Substitutions in a nanobody against a Paenibacillus LexA-domain protein

The target was the LexA repressor DNA-binding domain-containing protein from Paenibacillus.

Target sequence: MKPITDKEKEVLEALIMIVARDHYPPTLRELAKEVGLSSTAVIHGLLERLEYKGYIQRGHNKPRALRVIKGVVDDIETTTAQEA

Starting nanobody, numbered sequentially along the chain: EVQLVESGGGLVQPGGSLRLSCAASGFTLSYFYLSWVRQAPGKGLEWIGRIGLFGTTTYNPSLQSLVTISRDNSKNTLYLQMNSLRAEDTATYYCARGVGVRGPRLDYWGQGTTVTVSS

Modelled complex:
């Protein structure tokens, strides 16, 4: 698994939690608000990097089209322990 | 259904230590922020700290030297270790599920477990 930055980790945490809480993914605007970002360009860039690194999938031009790759939380915990 | 059940409270001598447990059911504990909050008799709620999805802990600065939050994902259980307890730590201690990244938005609460620090 490719390493993620602290901000990317925060966004991923928010996404996982919102999906678990609501049982459907957030819009990009909802996710940006949750992590304290006002810029849609910034959240787009973070999500693009997370997708490239294999942590999420994004749908095309649809609201609520984000999903977490199954097993990501367990994989992240294992990878983080190795890297620390 | 989402449930949080605290245990481990009781009477403890000043200077003593105590570990509280919070058993979670109805949700996977590691997919949420988990917080400990306390309320001393006749006082308001005081946030103790939380643990994030990937294990990062954040504490109330005034309590940081006294407490440690941990979890065991295989038991779906959150822990609060408290050391060097004093009478002012007498309170009802709650665990709560967090749904806010930037601040404590807590949607489900346990019933609480009472800790009394007295000689």
């Amino acid at each position: 698994m490719k390493p993620i930055t602290d901000k990317e980790k925060e966004v991923l945490e928010a996404l996982i939690m919102i999906v678990a809480r609501d049982h459907y993914p957030p819009t990009l605007r909802e996710l940006a608000k949750e992590v304290g970002l006002s810029s849609t360009a910034v959240i787009h860039g973070l999500l693009e990097r997370l997708e490239y690194k294999g942590y999420i999938q994004r749908g095309h031009n649809k609201p609520r089209a984000l999903r977490v790759i199954k097993g990501v939380v367990d994989d992240i915990e294992t990878t983080t322990a190795q890297e620390a | 259904e989402v449930q949080l059940v605290e245990s481990g409270g009781g009477l403890v001598q000043p200077g003593g230590s105590l570990r509280l447990s919070c058993a979670a059911s109805g949700f996977t504990l590691s997919y949420f922020y988990l917080s400990w909050v306390r309320q001393a008799p006749g006082k308001g709620l005081e946030w103790i700290g939380r643990i994030g999805l990937f294990g990062t802990t954040t504490y109330n600065p005034s309590l940081q030297s006294l407490v440690t939050i941990s979890r065991d994902n295989s038991k779906n259980t959150l822990y609060l270790q408290m050391n060097s307890l004093r009478a002012e730590d007498t309170a009802t201690y709650y665990c709560a599920r967090g749904v806010g990244v930037r601040g404590p938005r807590l949607d489900y609460w346990g019933q609480g477990t009472t800790v009394t620090v007295s000689s």

Every structure and outcome here was computed rather than measured, with each judgment of binding resting on a predicted interface score.

The starting nanobody was the first template, the best design so far against which a variant was compared. It received V101L in CDR3, where valine lay against target E10, A14 and E34 and made a backbone hydrogen bond to E34. The design was inferior by the score and was dropped. No reliable pose emerged, but the longer leucine may have fitted poorly between the target helices.

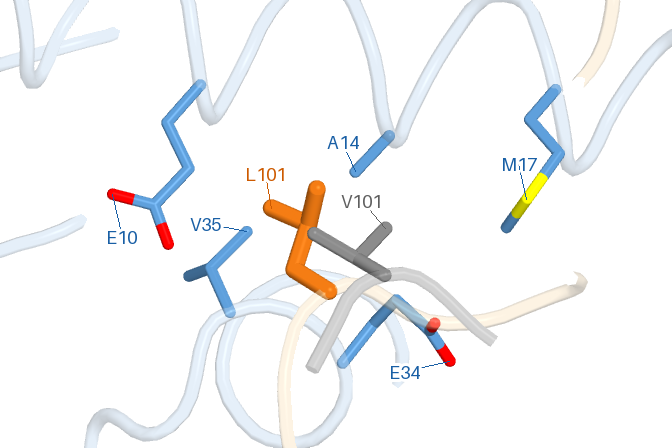
V101L near target E10, A14 and E34, with the old side chain gray, the new one orange and target residues blue. Only one of the repeated predictions is pictured each time, with dashes for its possible hydrogen bonds; the description keeps to bonds found in a majority of the models.

The next design combined L29F in CDR1, L53Q in CDR2 and G103T in CDR3. Binder L53 rested on target E13, I16 and M17, while L29 and G103 had no stable contacts. This combination was superior by the score and became the template. Q53 hydrogen-bonded with target E13, as did binder T56 and the F54 backbone, whereas F29 and T103 found no steady partner. Binder Y33 moved its hydrogen bond from target E13 to the A14 backbone, and binder F32 lost target M17 and R21. The polar network around E13 plausibly helped, although no substitution was tested alone.

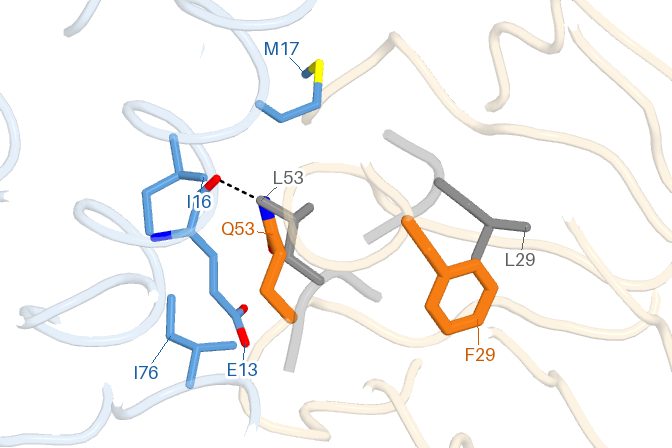
L53Q and L29F with target E13, I16, M17 and I76.

F32V, G55E and R102N then changed all three CDRs. Binder F32 touched target A20, G55 grazed target E13, and R102 lay over target E34, V35 and G36. By the score the result was far inferior, and it had no dependable pose. A new carboxylate may have repelled E13, or the two smaller side chains may have given up useful packing.

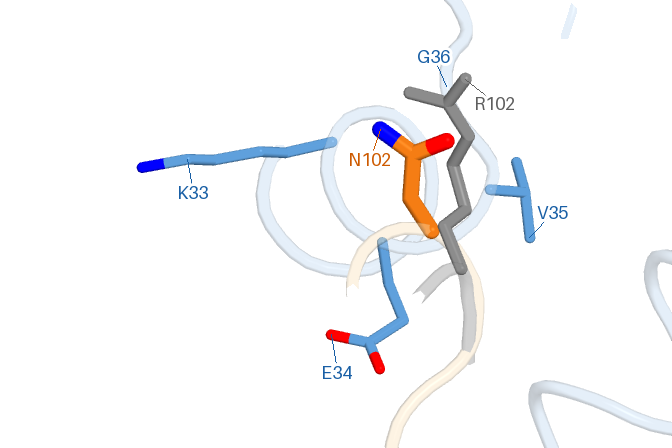
R102N beside target K33, E34, V35 and G36.

G52T added a side chain in CDR2, where glycine had only brushed target E13. The design proved superior by the score and was carried forward. T52 packed against E13 and hydrogen-bonded to it, while the backbones of binder Q53 and F54 lost their bonds to it. Binder S30 gained contact with target I76, and binder F32 regained target R21. Threonine probably suited the site by offering the glutamate a hydroxyl while filling a small gap.

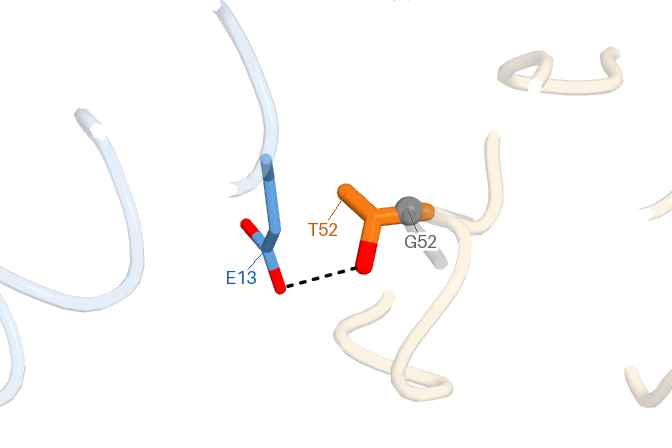
G52T beside target E13.

In CDR1, S30M replaced a serine resting on target I76 and E77. The score was essentially unchanged, so the template stayed. Methionine touched the same residues, suggesting that extra hydrophobic length had little to add.

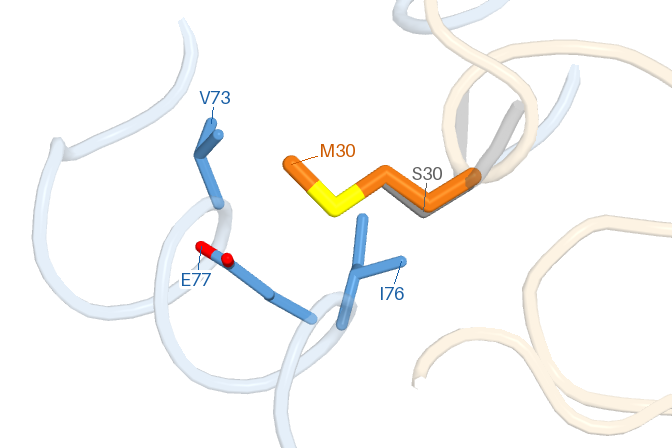
S30M with target V73, I76 and E77.

T52S removed a methyl group from the threonine that packed and bonded with target E13. This design was inferior by the score. Serine kept both interactions, but binder S30 lost target I76, Y33 lost its bond to target A14, and V101 lost target I18. New backbone bonds from binder V101 and R102 to target E34 evidently did not compensate. The methyl may have helped seat the surrounding loops.

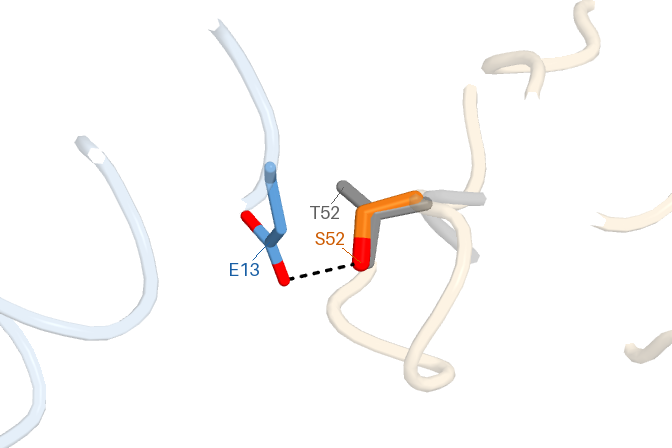
T52S next to target E13.

Y59A trimmed a CDR2 tyrosine that had no lasting target contact. The design scored about level with the template and was not adopted. Alanine likewise had no partner, as expected for a position outside the interface.

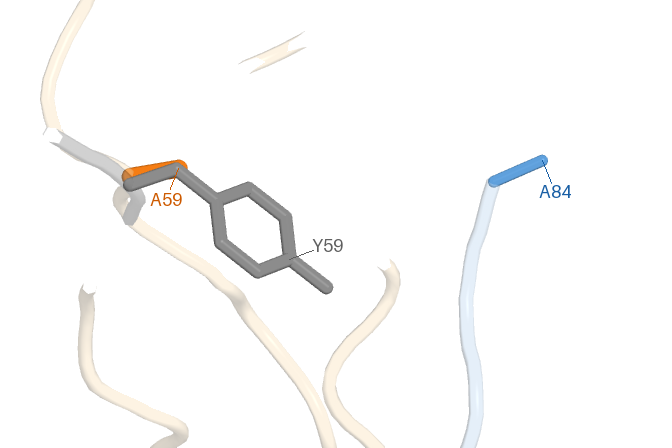
Y59A with target A84.

Y31N and Y33F in CDR1 came together with V99I in CDR3. Binder Y31 covered target I16, A20, V73 and E77 and hydrogen-bonded to E77. Y33 touched target E13 and M17 and bonded to the A14 backbone, while V99 met target R21 through packing and a backbone hydrogen bond. The combination was far inferior by the score and could not be placed with confidence. Losing the broad Y31 ring was one possible cause, but this design could not separate the three changes.

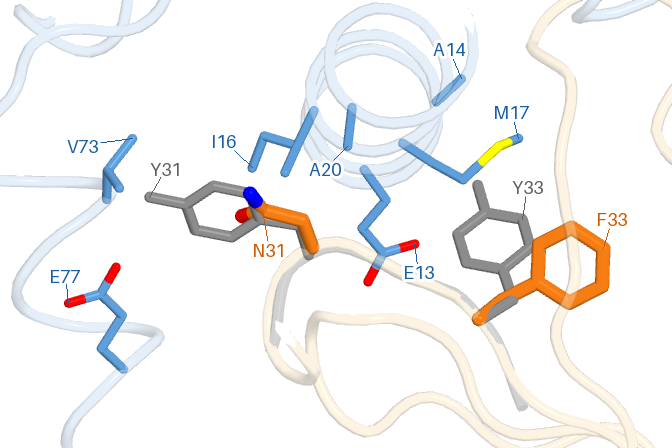
Y31N and Y33F laid onto the template's pose, with target E13, A14, I16, M17, A20, V73 and E77.

G100F put an aromatic ring in CDR3, where glycine lightly touched target M17. It scored as far inferior, with no trustworthy pose. The loop may have lacked room for a ring, or needed a backbone shape that glycine adopts most easily.

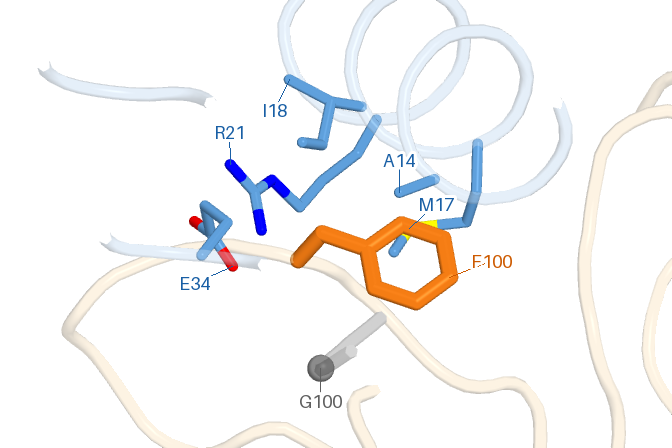
G100F laid onto the template's pose, near target A14, M17, I18, R21 and E34.

F54V changed the CDR2 phenylalanine that nestled among target K9, L12, E13, I16 and I76. The design was far inferior by the score, and its placement was uncertain. Valine is also hydrophobic but was probably too short to span this patch across two helices.

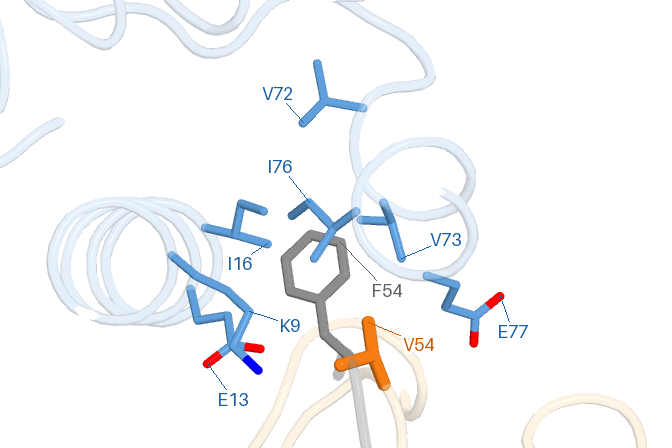
F54V among target K9, E13, I16 and I76.

Another design joined F54L to V99A and G100R. Binder F54 occupied that same patch, V99 lay on target R21, and G100 skimmed target M17. The score was again far inferior, and no convincing pose formed. Loss of the ring, reduced packing at position 99 or a bulky positive charge near target R21 could each have contributed.

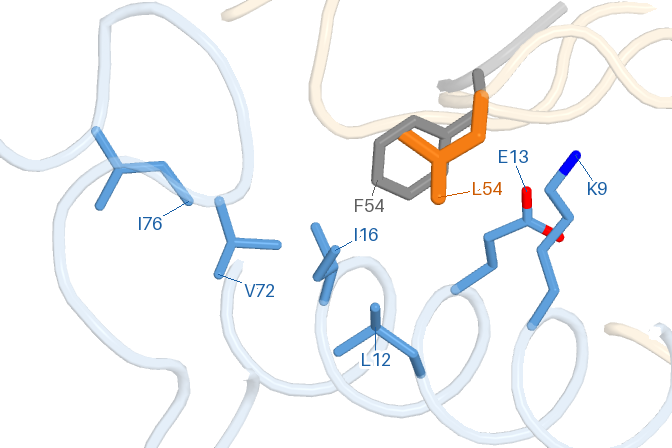
F54L among target K9, L12, E13, I16 and I76.

Y31S exchanged only the tyrosine spanning target I16, A20, V73 and E77. This was enough to make the design far inferior by the score. No reliable contacts could be read, but serine presumably could neither cover the hydrophobic surface nor carry its hydroxyl as far as E77. The earlier design containing Y31N fitted the same explanation.

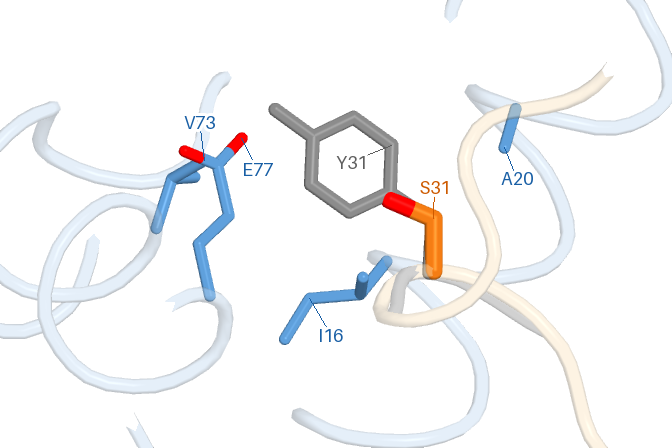
Y31S laid onto the template's pose, with target I16, A20, V73 and E77.

T52H placed an imidazole where threonine had hydrogen-bonded to target E13. The result was far inferior by the score and lacked a credible pose. Histidine can donate a hydrogen bond, but its rigid ring may have been unable to do so here without crowding its neighbors.

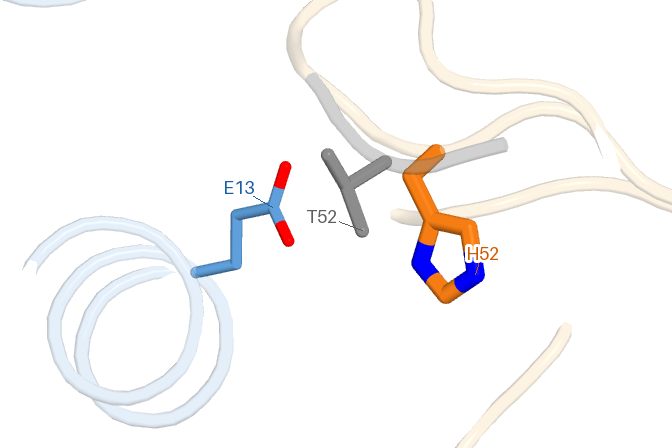
T52H beside target E13.

G98D introduced an acid in CDR3, at a glycine in marginal contact with target M17. Superior by the score, this design became the template. D98 itself still only grazed M17, but binder V99 now packed against that methionine. Aspartate may have steadied the loop, though its own contacts did not explain the gain.

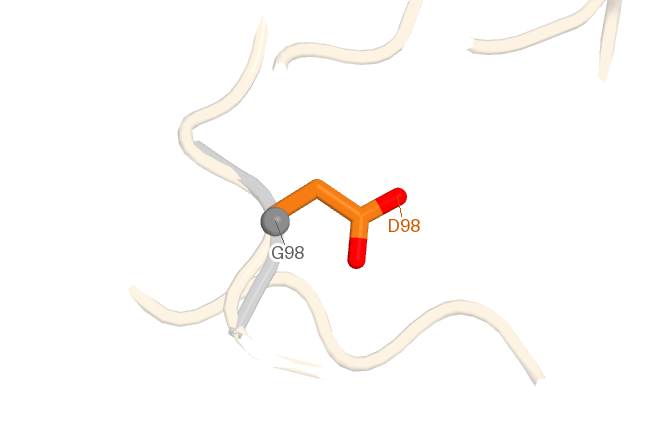
G98D, with no target residue close enough to be drawn.

S30R, T57H and R102K followed, one in each CDR. Binder S30 touched target I76 and E77, T57 had no regular partner, and R102 covered target E34, V35 and G36. The design was comparable by the score and was set aside. R30 only brushed target V73, I76 and E77, H57 made no stable contact, and K102 kept just target G36. The lost packing seemed to matter little, unless opposing effects cancelled.

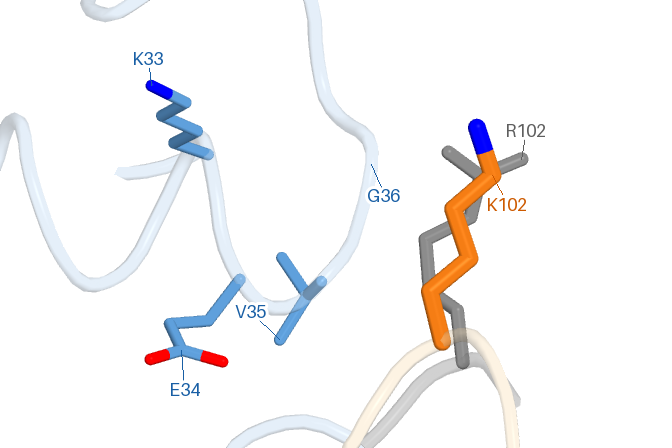
R102K near target K33, E34, V35 and G36.

V99I alone enlarged the valine that lay against target M17 and R21 and bonded to R21 through its backbone. The score hardly moved, and valine was retained. Isoleucine preserved all these contacts, consistent with a backbone bond being indifferent to a modest side-chain change.

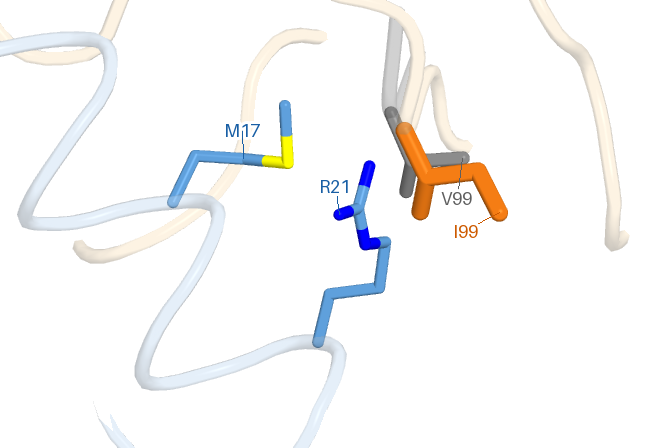
V99I with target M17 and R21.

S30R was also made alone, at the serine adjoining target I76 and E77. It scored on a par with the template, which was kept. Arginine skimmed target V73, D74 and I76 without forming a salt bridge, so the nearby acids apparently offered it little.

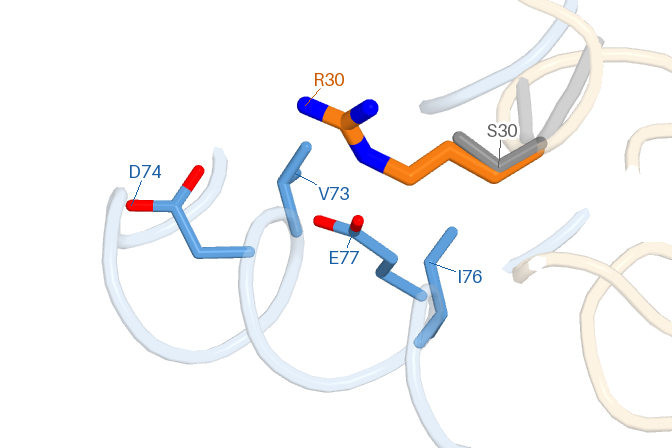
S30R near target V73, D74, I76 and E77.

T52R put a positive charge in place of the threonine bonded to target E13. The design was about equal by the score, and threonine stayed. R52 formed a salt bridge with E13 and packed against target E10 and E13, and the binder F54 backbone regained its bond to E13. However, binder T56 lost its own bond to E13, and Q53 lost target I16. Gains and losses probably balanced, with flexible arginine finding a fit that histidine could not.

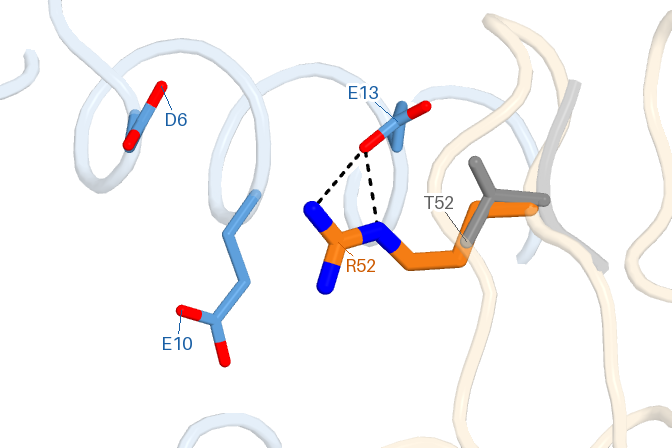
T52R with target D6, E10 and E13.

Y33F removed the hydroxyl from the tyrosine that touched target E13 and M17 and bonded to the A14 backbone. The score showed no clear difference, leaving the template in place. Phenylalanine kept the packing without the hydrogen bond, suggesting that the bond was dispensable. With Y33F and V99I each tolerated, albeit on a later template, Y31N was the likeliest cause of their poor showing in combination.

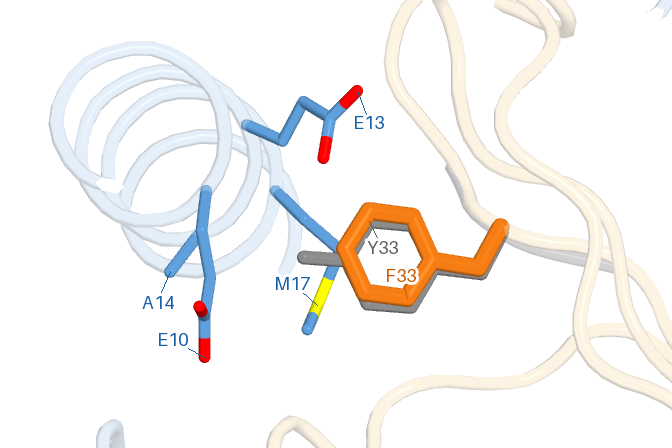
Y33F with target E10, E13, A14 and M17.

The best design overall carried L29F, G52T, L53Q, G98D and G103T. It was far superior to the start by the score, and its interface was predicted with confidence.

Final sequence: EVQLVESGGGLVQPGGSLRLSCAASGFTFSYFYLSWVRQAPGKGLEWIGRITQFGTTTYNPSLQSLVTISRDNSKNTLYLQMNSLRAEDTATYYCARDVGVRTPRLDYWGQGTTVTVSS

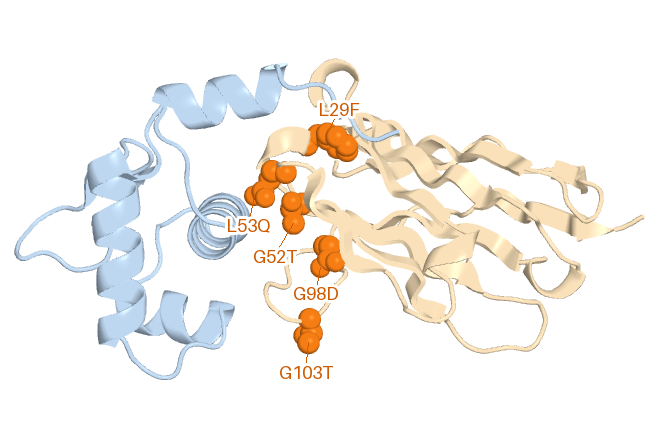
The whole final complex, with the target pale blue, the binder pale orange and side chains that differ from the start as orange spheres.

The predictions favored a binder with large aromatic side chains at two positions: Y31 over target I16, A20, V73 and E77, and F54 against target K9, L12, E13, I16 and I76. They also favored hydrogen-bonding partners around target E13, supplied by binder T52, Q53 and T56, with arginine a comparable choice at 52. Either tyrosine or phenylalanine served at binder position 33. In CDR3, they favored aspartate at 98, valine or isoleucine at 99 against target M17 and R21, glycine at 100, and a compact valine at 101 against target A14, I18, E34 and V35.

For predicted binding, the changes to avoid were small side chains at binder positions 31 and 54, glycine, serine or histidine at 52, bulk at 100 and leucine at 101. The combination of F32V, G55E and R102N was also disfavored, whereas the substitutions tried at 30 and 59 made little difference.